User: A methionine sits on a strand in the binding site of this TonB-dependent receptor plug domain-containing protein from Chitinophaga.

The target sequence is: MQQLAWAQVETQEEEDSVPVYVVDSVVAQPDVMKTIRPDQIAMLTVAKGSKAVEKYGSQAENGVIYIETKDFARQRYQRLFSNRAKEYAHLLKEKNSDIDVQYIVNDSLVTGQQESILAPVNDRNITSVTILTPKELLKTYKIKGKRLGLLVHYKE

The starting minibinder, 91 residues long, is: SFKIKEKPGQATLYIRLKKGKGTEEAILYLYLFFRRLGLLPLYRIVRKIVLYKLKKIDEMPGDDLNILIIITVNKDENGDNIETNIRFFVS

In silico complex, binder last:
Amino acid sequence: MQQLAWAQVETQEEEDSVPVYVVDSVVAQPDVMKTIRPDQIAMLTVAKGSKAVEKYGSQAENGVIYIETKDFARQRYQRLFSNRAKEYAHLLKEKNSDIDVQYIVNDSLVTGQQESILAPVNDRNITSVTILTPKELLKTYKIKGKRLGLLVHYKE
Amino acid sequence: SFKIKEKPGQATLYIRLKKGKGTEEAILYLYLFFRRLGLLPLYRIVRKIVLYKLKKIDEMPGDDLNILIIITVNKDENGDNIETNIRFFVS
């Protein structure tokens, strides 16, 4: 049985197959991965097809890799939710932070890594946003110490 | 251990390792998995993220490392794949 030399696989790269990298909506050089800390990444997305080539040119024929950082994802979903829930928007303006918000996404309590959990939500797939009071958070989810809950539903 | 759970439009890869064991095997299976899916451009990024998280967890107490990788395929109205996203959860 011939053993794969995984170290060689990790260093080999076809130069003709290099995708376009887009970091937080800005086209970047492929070596950008040397400067991005892995713990700052909320979501990676590969996109292919005629729309990618239309937007980024022939170099996107090998695909486009979108890298969305946690800060960028957070700003995007905070804007998305603020446009749909005035109580949420008010709290964000008051605190400039969502630390006092408890998210519940597709009926699952968010307890950590919330930027990665929420990054897939967008205008195209979100179906509802509902405000939960502290009493409702305590009664239904046994959560204390938050000023509001945000119940988010989206099509995965 | 190495488990895959699939549903329409989503594949979840669960990797459980004893600290300091099985890293090379896990990386090989990760490569083969991404190669099979036609996602090799993402493999190099994913490998760096996994190795970084393994190094960071190795500095913590405990024997087991759990890595959850969720791959979601988004489709257009005709059922054609338009994008694939990948998220990582480590504990």

How do they meet?

Reply: Every structure and outcome here is computed, not measured. That methionine, target M43, touches binder N85 and R87. Their strand, the binder's fourth, pairs with the backbone of target L44 and V46, while the binder's second helix covers nearby nonpolar residues.

User: What does L39V do to the binder?

Reply: L39, in the second helix, grazes target V46. Computed binding stays about level, so the starting design remains the current lead. Valine makes no lasting contact, suggesting that the touch matters little.

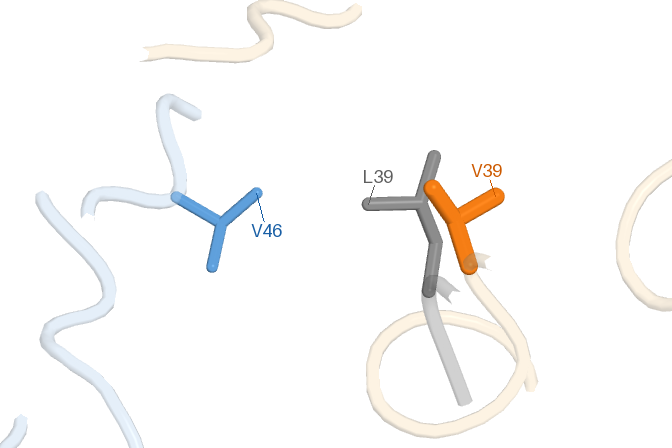
L39V is shown beside target V46, with the old side chain gray, the new one orange and target residues blue. Each close-up shows one of several predicted models, with close polar atoms joined by dashes; the text follows the consensus of the predictions, so the two can differ.

User: And I27H?

Reply: I27, in the first helix, brushes target E10. The prediction hardly moves, and I27 stays. Histidine finds no stable partner, so this position seems peripheral.

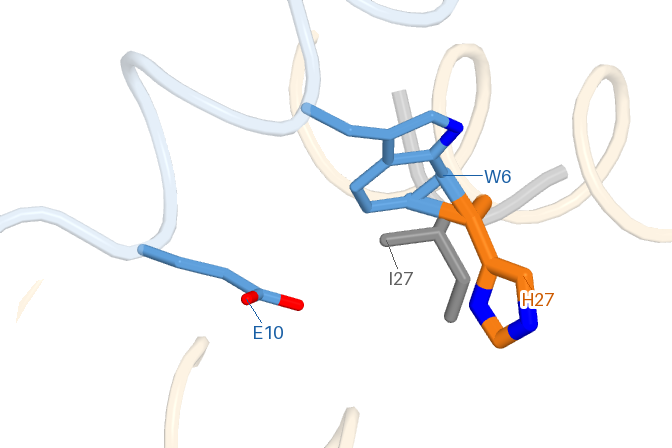
I27H is shown with target W6 and E10.

User: What about Y43F?

Reply: Y43, in the second helix, rests against target E10 and hydrogen-bonds to it. The modelled interface improves, making this variant the current lead. Phenylalanine has no persistent target contact, but binder K48 now meets target P38, and binder I49 meets target L44. Losing the hydroxyl may let the helix settle onto these nonpolar residues.

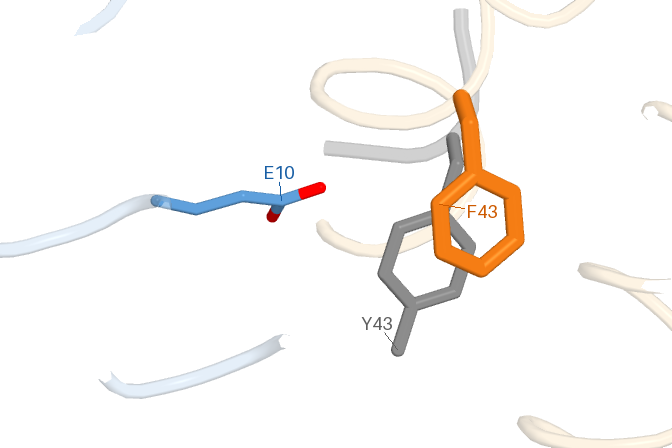
Y43F is shown with target E10.

User: How does T84V fare?

Reply: T84, in the fourth strand, bonds backbone to backbone with target V46. The predicted gain is large, and this becomes the current lead. The bond persists as the binder shifts: its Q10 bonds to the backbone of target E156, its I45 reaches target V46, and its L42 trades target V46 and I65 for K48. Valine replaces a hydroxyl with a methyl and favors strands, which may suit this nonpolar stretch.

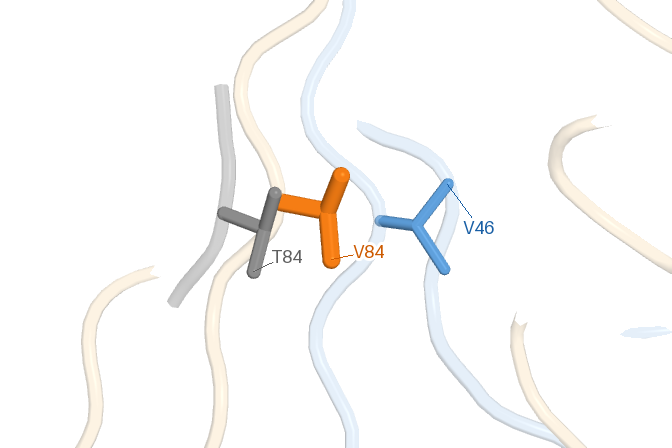
T84V is shown with target V46.

User: And V84Y?

Reply: V84 pairs with target V46. Computed binding goes down sharply, so valine stays. Tyrosine keeps the backbone bond, but the binder moves, losing those new contacts of Q10, L42 and I45. The ring may be too bulky for that arrangement.

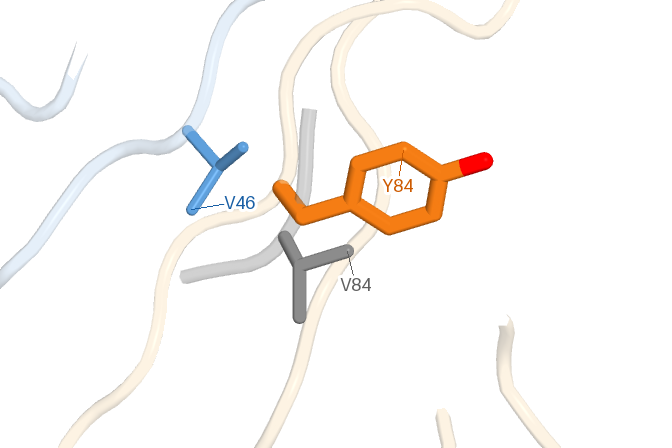
V84Y is shown with target V46.

User: What about Q10A, E83K and F89Y together?

Reply: Q10 bonds to target E156, E83 touches target A47, and F89 lies against target Q113, S116 and I117. The calculation strongly disfavors this variant, which is dropped. The binder sits differently, with K83 on target T45 and neither A10 nor Y89 holding a contact. The loss cannot be assigned to one edit.

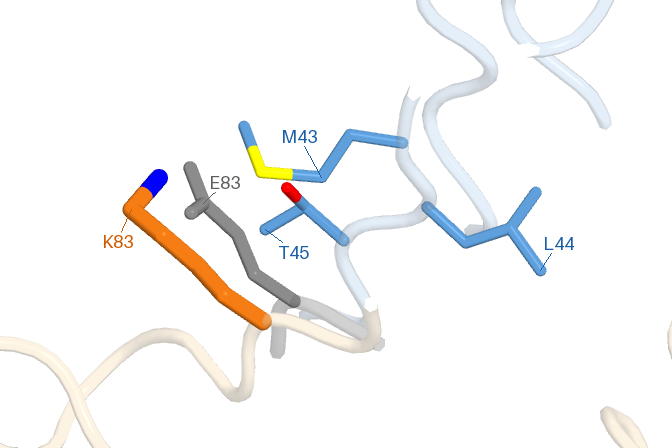
E83K is shown with target M43, L44 and T45, the old binder overlaid on the new pose.

User: And Y14H?

Reply: Y14, in the second strand, skims target E156. Predicted binding is similar, and Y14 stays. Histidine does not engage the target, so the tyrosine's contact is probably dispensable.

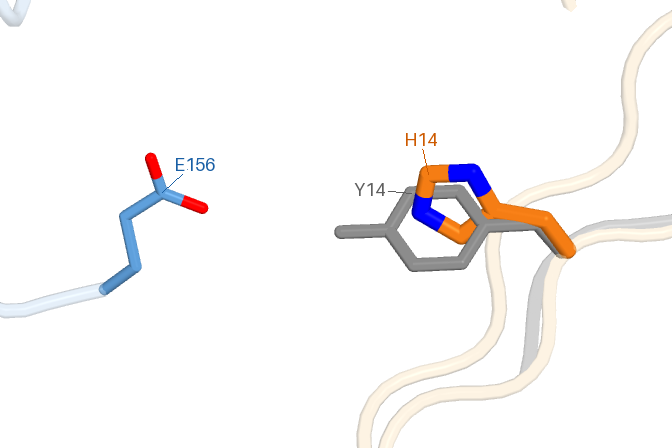
Y14H is shown with target E156.

User: What happens with L42M, D76R and V84T?

Reply: L42 touches target K48, loop residue D76 grazes target K51, and V84 pairs with target V46. The calculation finds little difference, leaving the current lead in place. M42 touches target V46 and K48, R76 approaches the likewise positive target R124, and T84 keeps the pairing. Since valine alone outdoes threonine, the other edits may compensate for its removal.

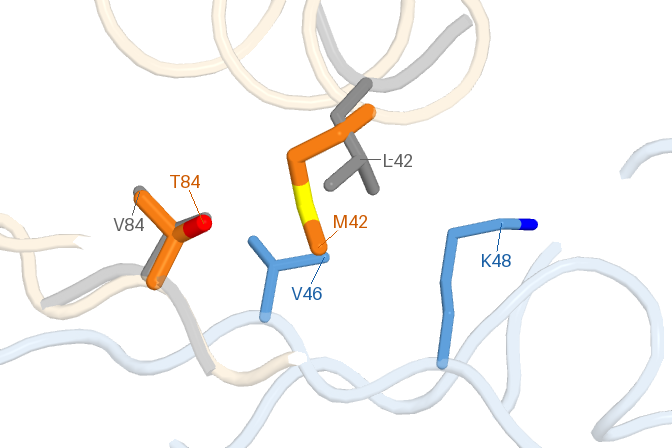
V84T and L42M are shown with target V46 and K48.

User: And K56R?

Reply: K56, in the second helix, leans on target P38. The modelled interface holds steady, and lysine stays. Arginine makes the same contact, which either long side chain can apparently supply.

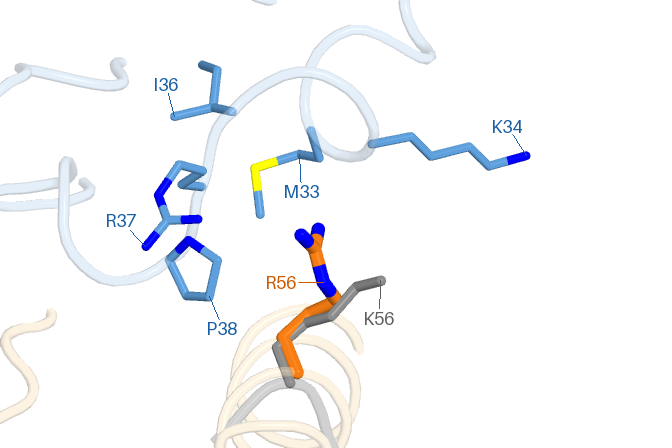
K56R is shown with target M33, K34 and P38.

User: How about I45V, E83M and F89L?

Reply: I45, in the second helix, touches target V46 and I65; E83 meets target A47; F89 covers target Q113, S116 and I117. A large predicted loss rules this variant out. V45 moves to target M33 and L44, M83 meets target M43, and L89 disengages. Smaller side chains at 45 and 89 may fill their sites poorly, though neither edit is isolated.

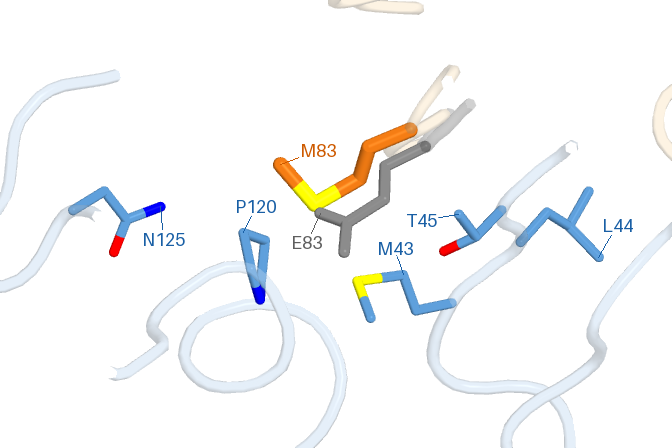
E83M is shown with target M43, L44 and T45, the old binder overlaid on the new pose.

User: And K53M, R87Y and F88Y?

Reply: K53, in the second helix, touches target P38 and bonds to its backbone. R87 lies against target M43 and P120 and bonds to the backbone of target S116, while F88 brushes target L44, Q113 and S116. The variant is predicted to bind much more weakly and is discarded. M53 meets target L44, Y88 bonds to target P38, and Y87 keeps the packing without the hydrogen bond. That missing bond may contribute, as may binder N85 leaving target M43.

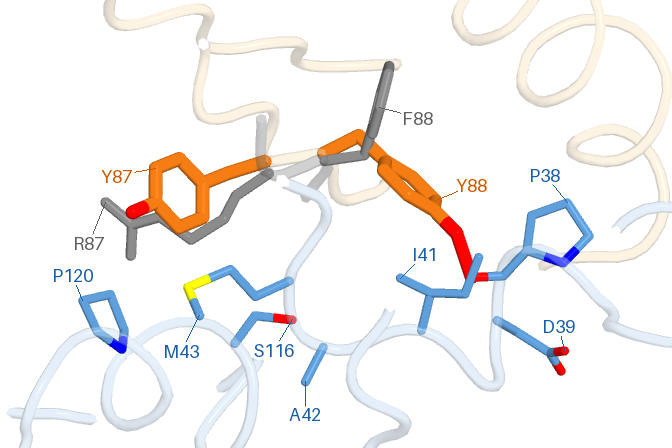
R87Y and F88Y are shown with target P38, M43, S116 and P120.

User: What about Y52H, D76N and V84Q?

Reply: Y52, in the second helix, touches target M33 and bonds to its backbone; D76 grazes target K51; V84 pairs with target V46. The modelled interface deteriorates severely, so no edit is kept. The binder cannot be placed reliably, leaving no contacts to explain why.

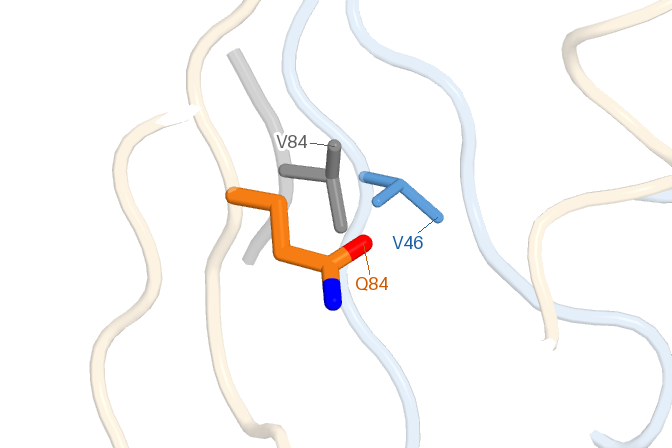
V84Q is shown with target V46.

User: And K7Q?

Reply: K7, in the first strand, bonds to the backbone of target E156. Computed binding is essentially unchanged, and K7 stays. Glutamine makes the same bond, so the charge seems unnecessary.

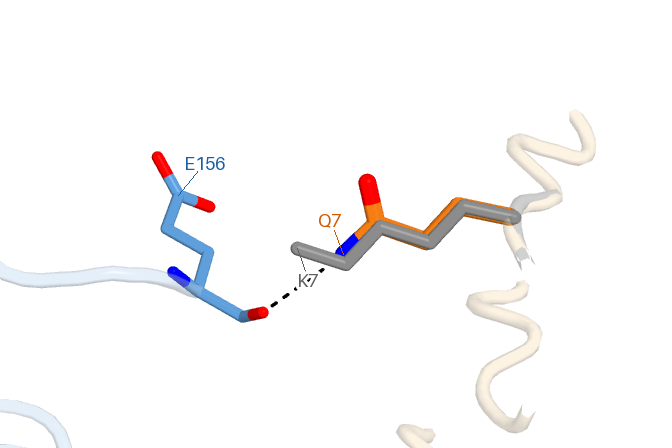
K7Q is shown with target E156.

User: What does F89Y do alone?

Reply: F89 sits against target Q113, S116 and I117. The predicted loss is large, so phenylalanine stays. Tyrosine keeps those neighbors and bonds to the backbone of target S116, while binder R87 loses its bond there. The hydroxyl may displace arginine, and may be costly to strip of water.

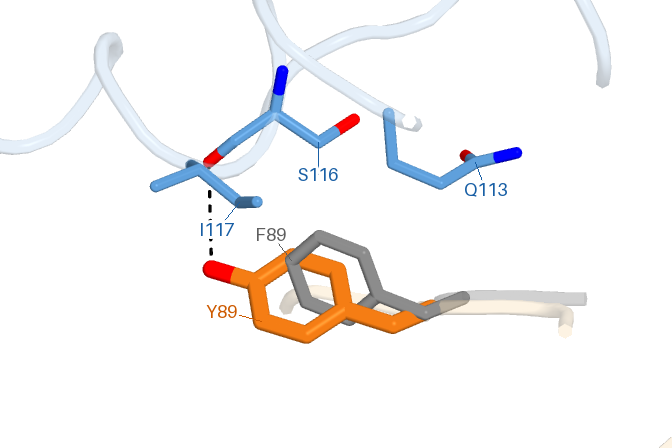
F89Y is shown with target Q113, S116 and I117.

User: And V84D?

Reply: V84 pairs with target V46. Computed binding goes down steeply, and the edit is dropped. Aspartate keeps the pairing, but the binder shifts, its Q10 losing the backbone of target E156 and its I45 leaving target V46. A charged residue that forms strands poorly probably fits badly here.

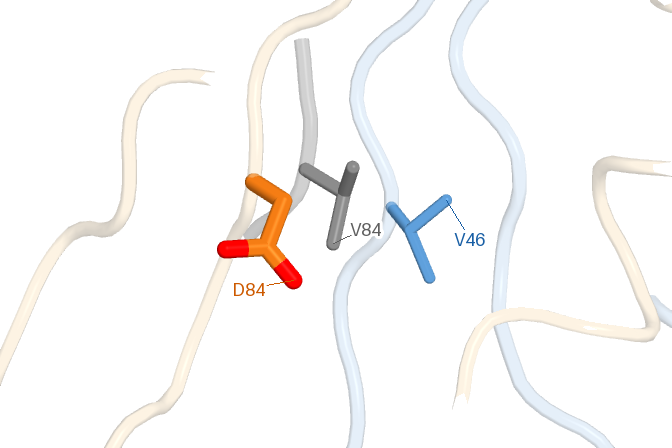
V84D is shown with target V46.

User: How does I86Q fare?

Reply: I86, in the fourth strand, pairs with the backbone of target L44. The edit is heavily disfavored by the calculation, so isoleucine stays. The binder adopts another pose without that bond, and Q86 only skims target I41, A42, Q113 and S116. A branched, nonpolar side chain likely helps hold the strand in register.

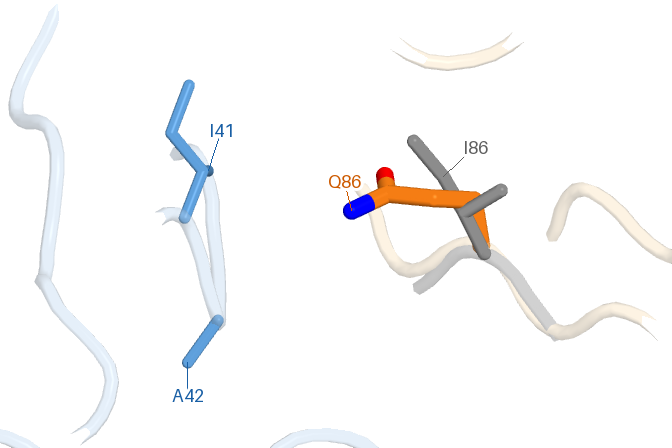
I86Q is shown with target I41 and A42, the old binder overlaid on the new pose.

User: And F2H, I45R and K53H?

Reply: F2, in the first strand, has no lasting target contact; I45 touches target V46 and I65; K53 touches and bonds to target P38. This variant is predicted to bind more tightly and becomes the current lead. H2 remains unengaged, and H53 touches target P38 without the bond. R45 keeps isoleucine's contacts, adds target P19 and bonds to the backbone of target N62. Its long stem and polar tip could explain the gain, but no variant isolates it.

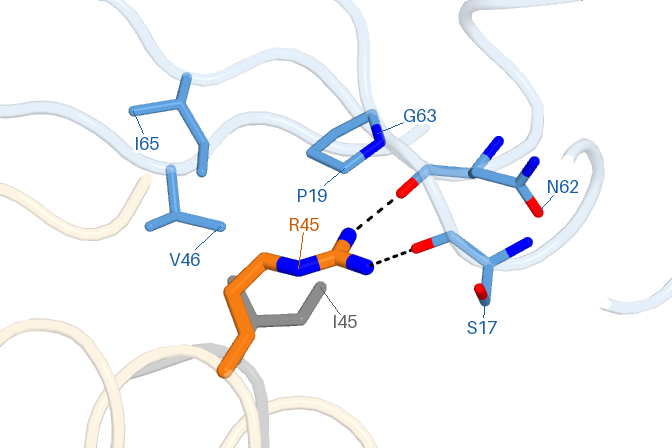
I45R is shown with target P19, V46, N62 and I65.

User: Which design comes out best overall?

Reply: That variant, whose predicted interface is confident and far better than the starting one. It carries F2H, Y43F, I45R, K53H and T84V.

Its sequence is: SHKIKEKPGQATLYIRLKKGKGTEEAILYLYLFFRRLGLLPLFRRVRKIVLYHLKKIDEMPGDDLNILIIITVNKDENGDNIEVNIRFFVS

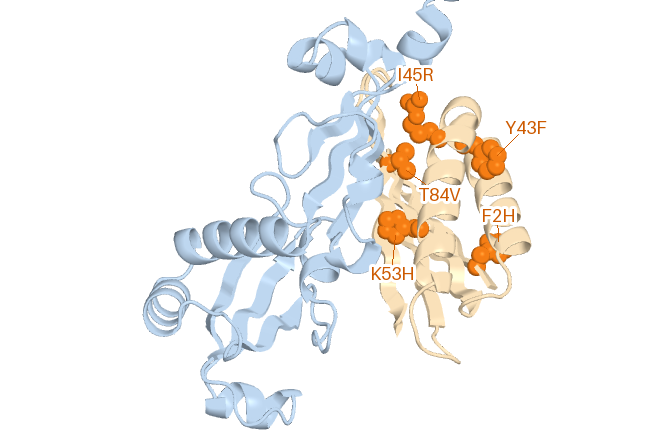
The final complex shows the target in pale blue, the binder in pale orange and the changed side chains as orange spheres.

User: What does this target want from a binder?

Reply: The predictions favor a strand whose I82, V84 and I86 pair with target K48, V46 and L44, with branched, nonpolar side chains at 84 and 86. Further along, they favor binder R87 spanning target M43, P120 and S116, and binder F89 against target Q113, S116 and I117.

The favored helix places I49 on target L44 and I65, Y52 on target M33, and H53 and K56 on target P38. It has phenylalanine at 43 and, less certainly, arginine at 45 for both packing and hydrogen bonding.

The calculations argue against tyrosine or aspartate at binder position 84, glutamine at 86, and a hydroxyl on the ring at 89.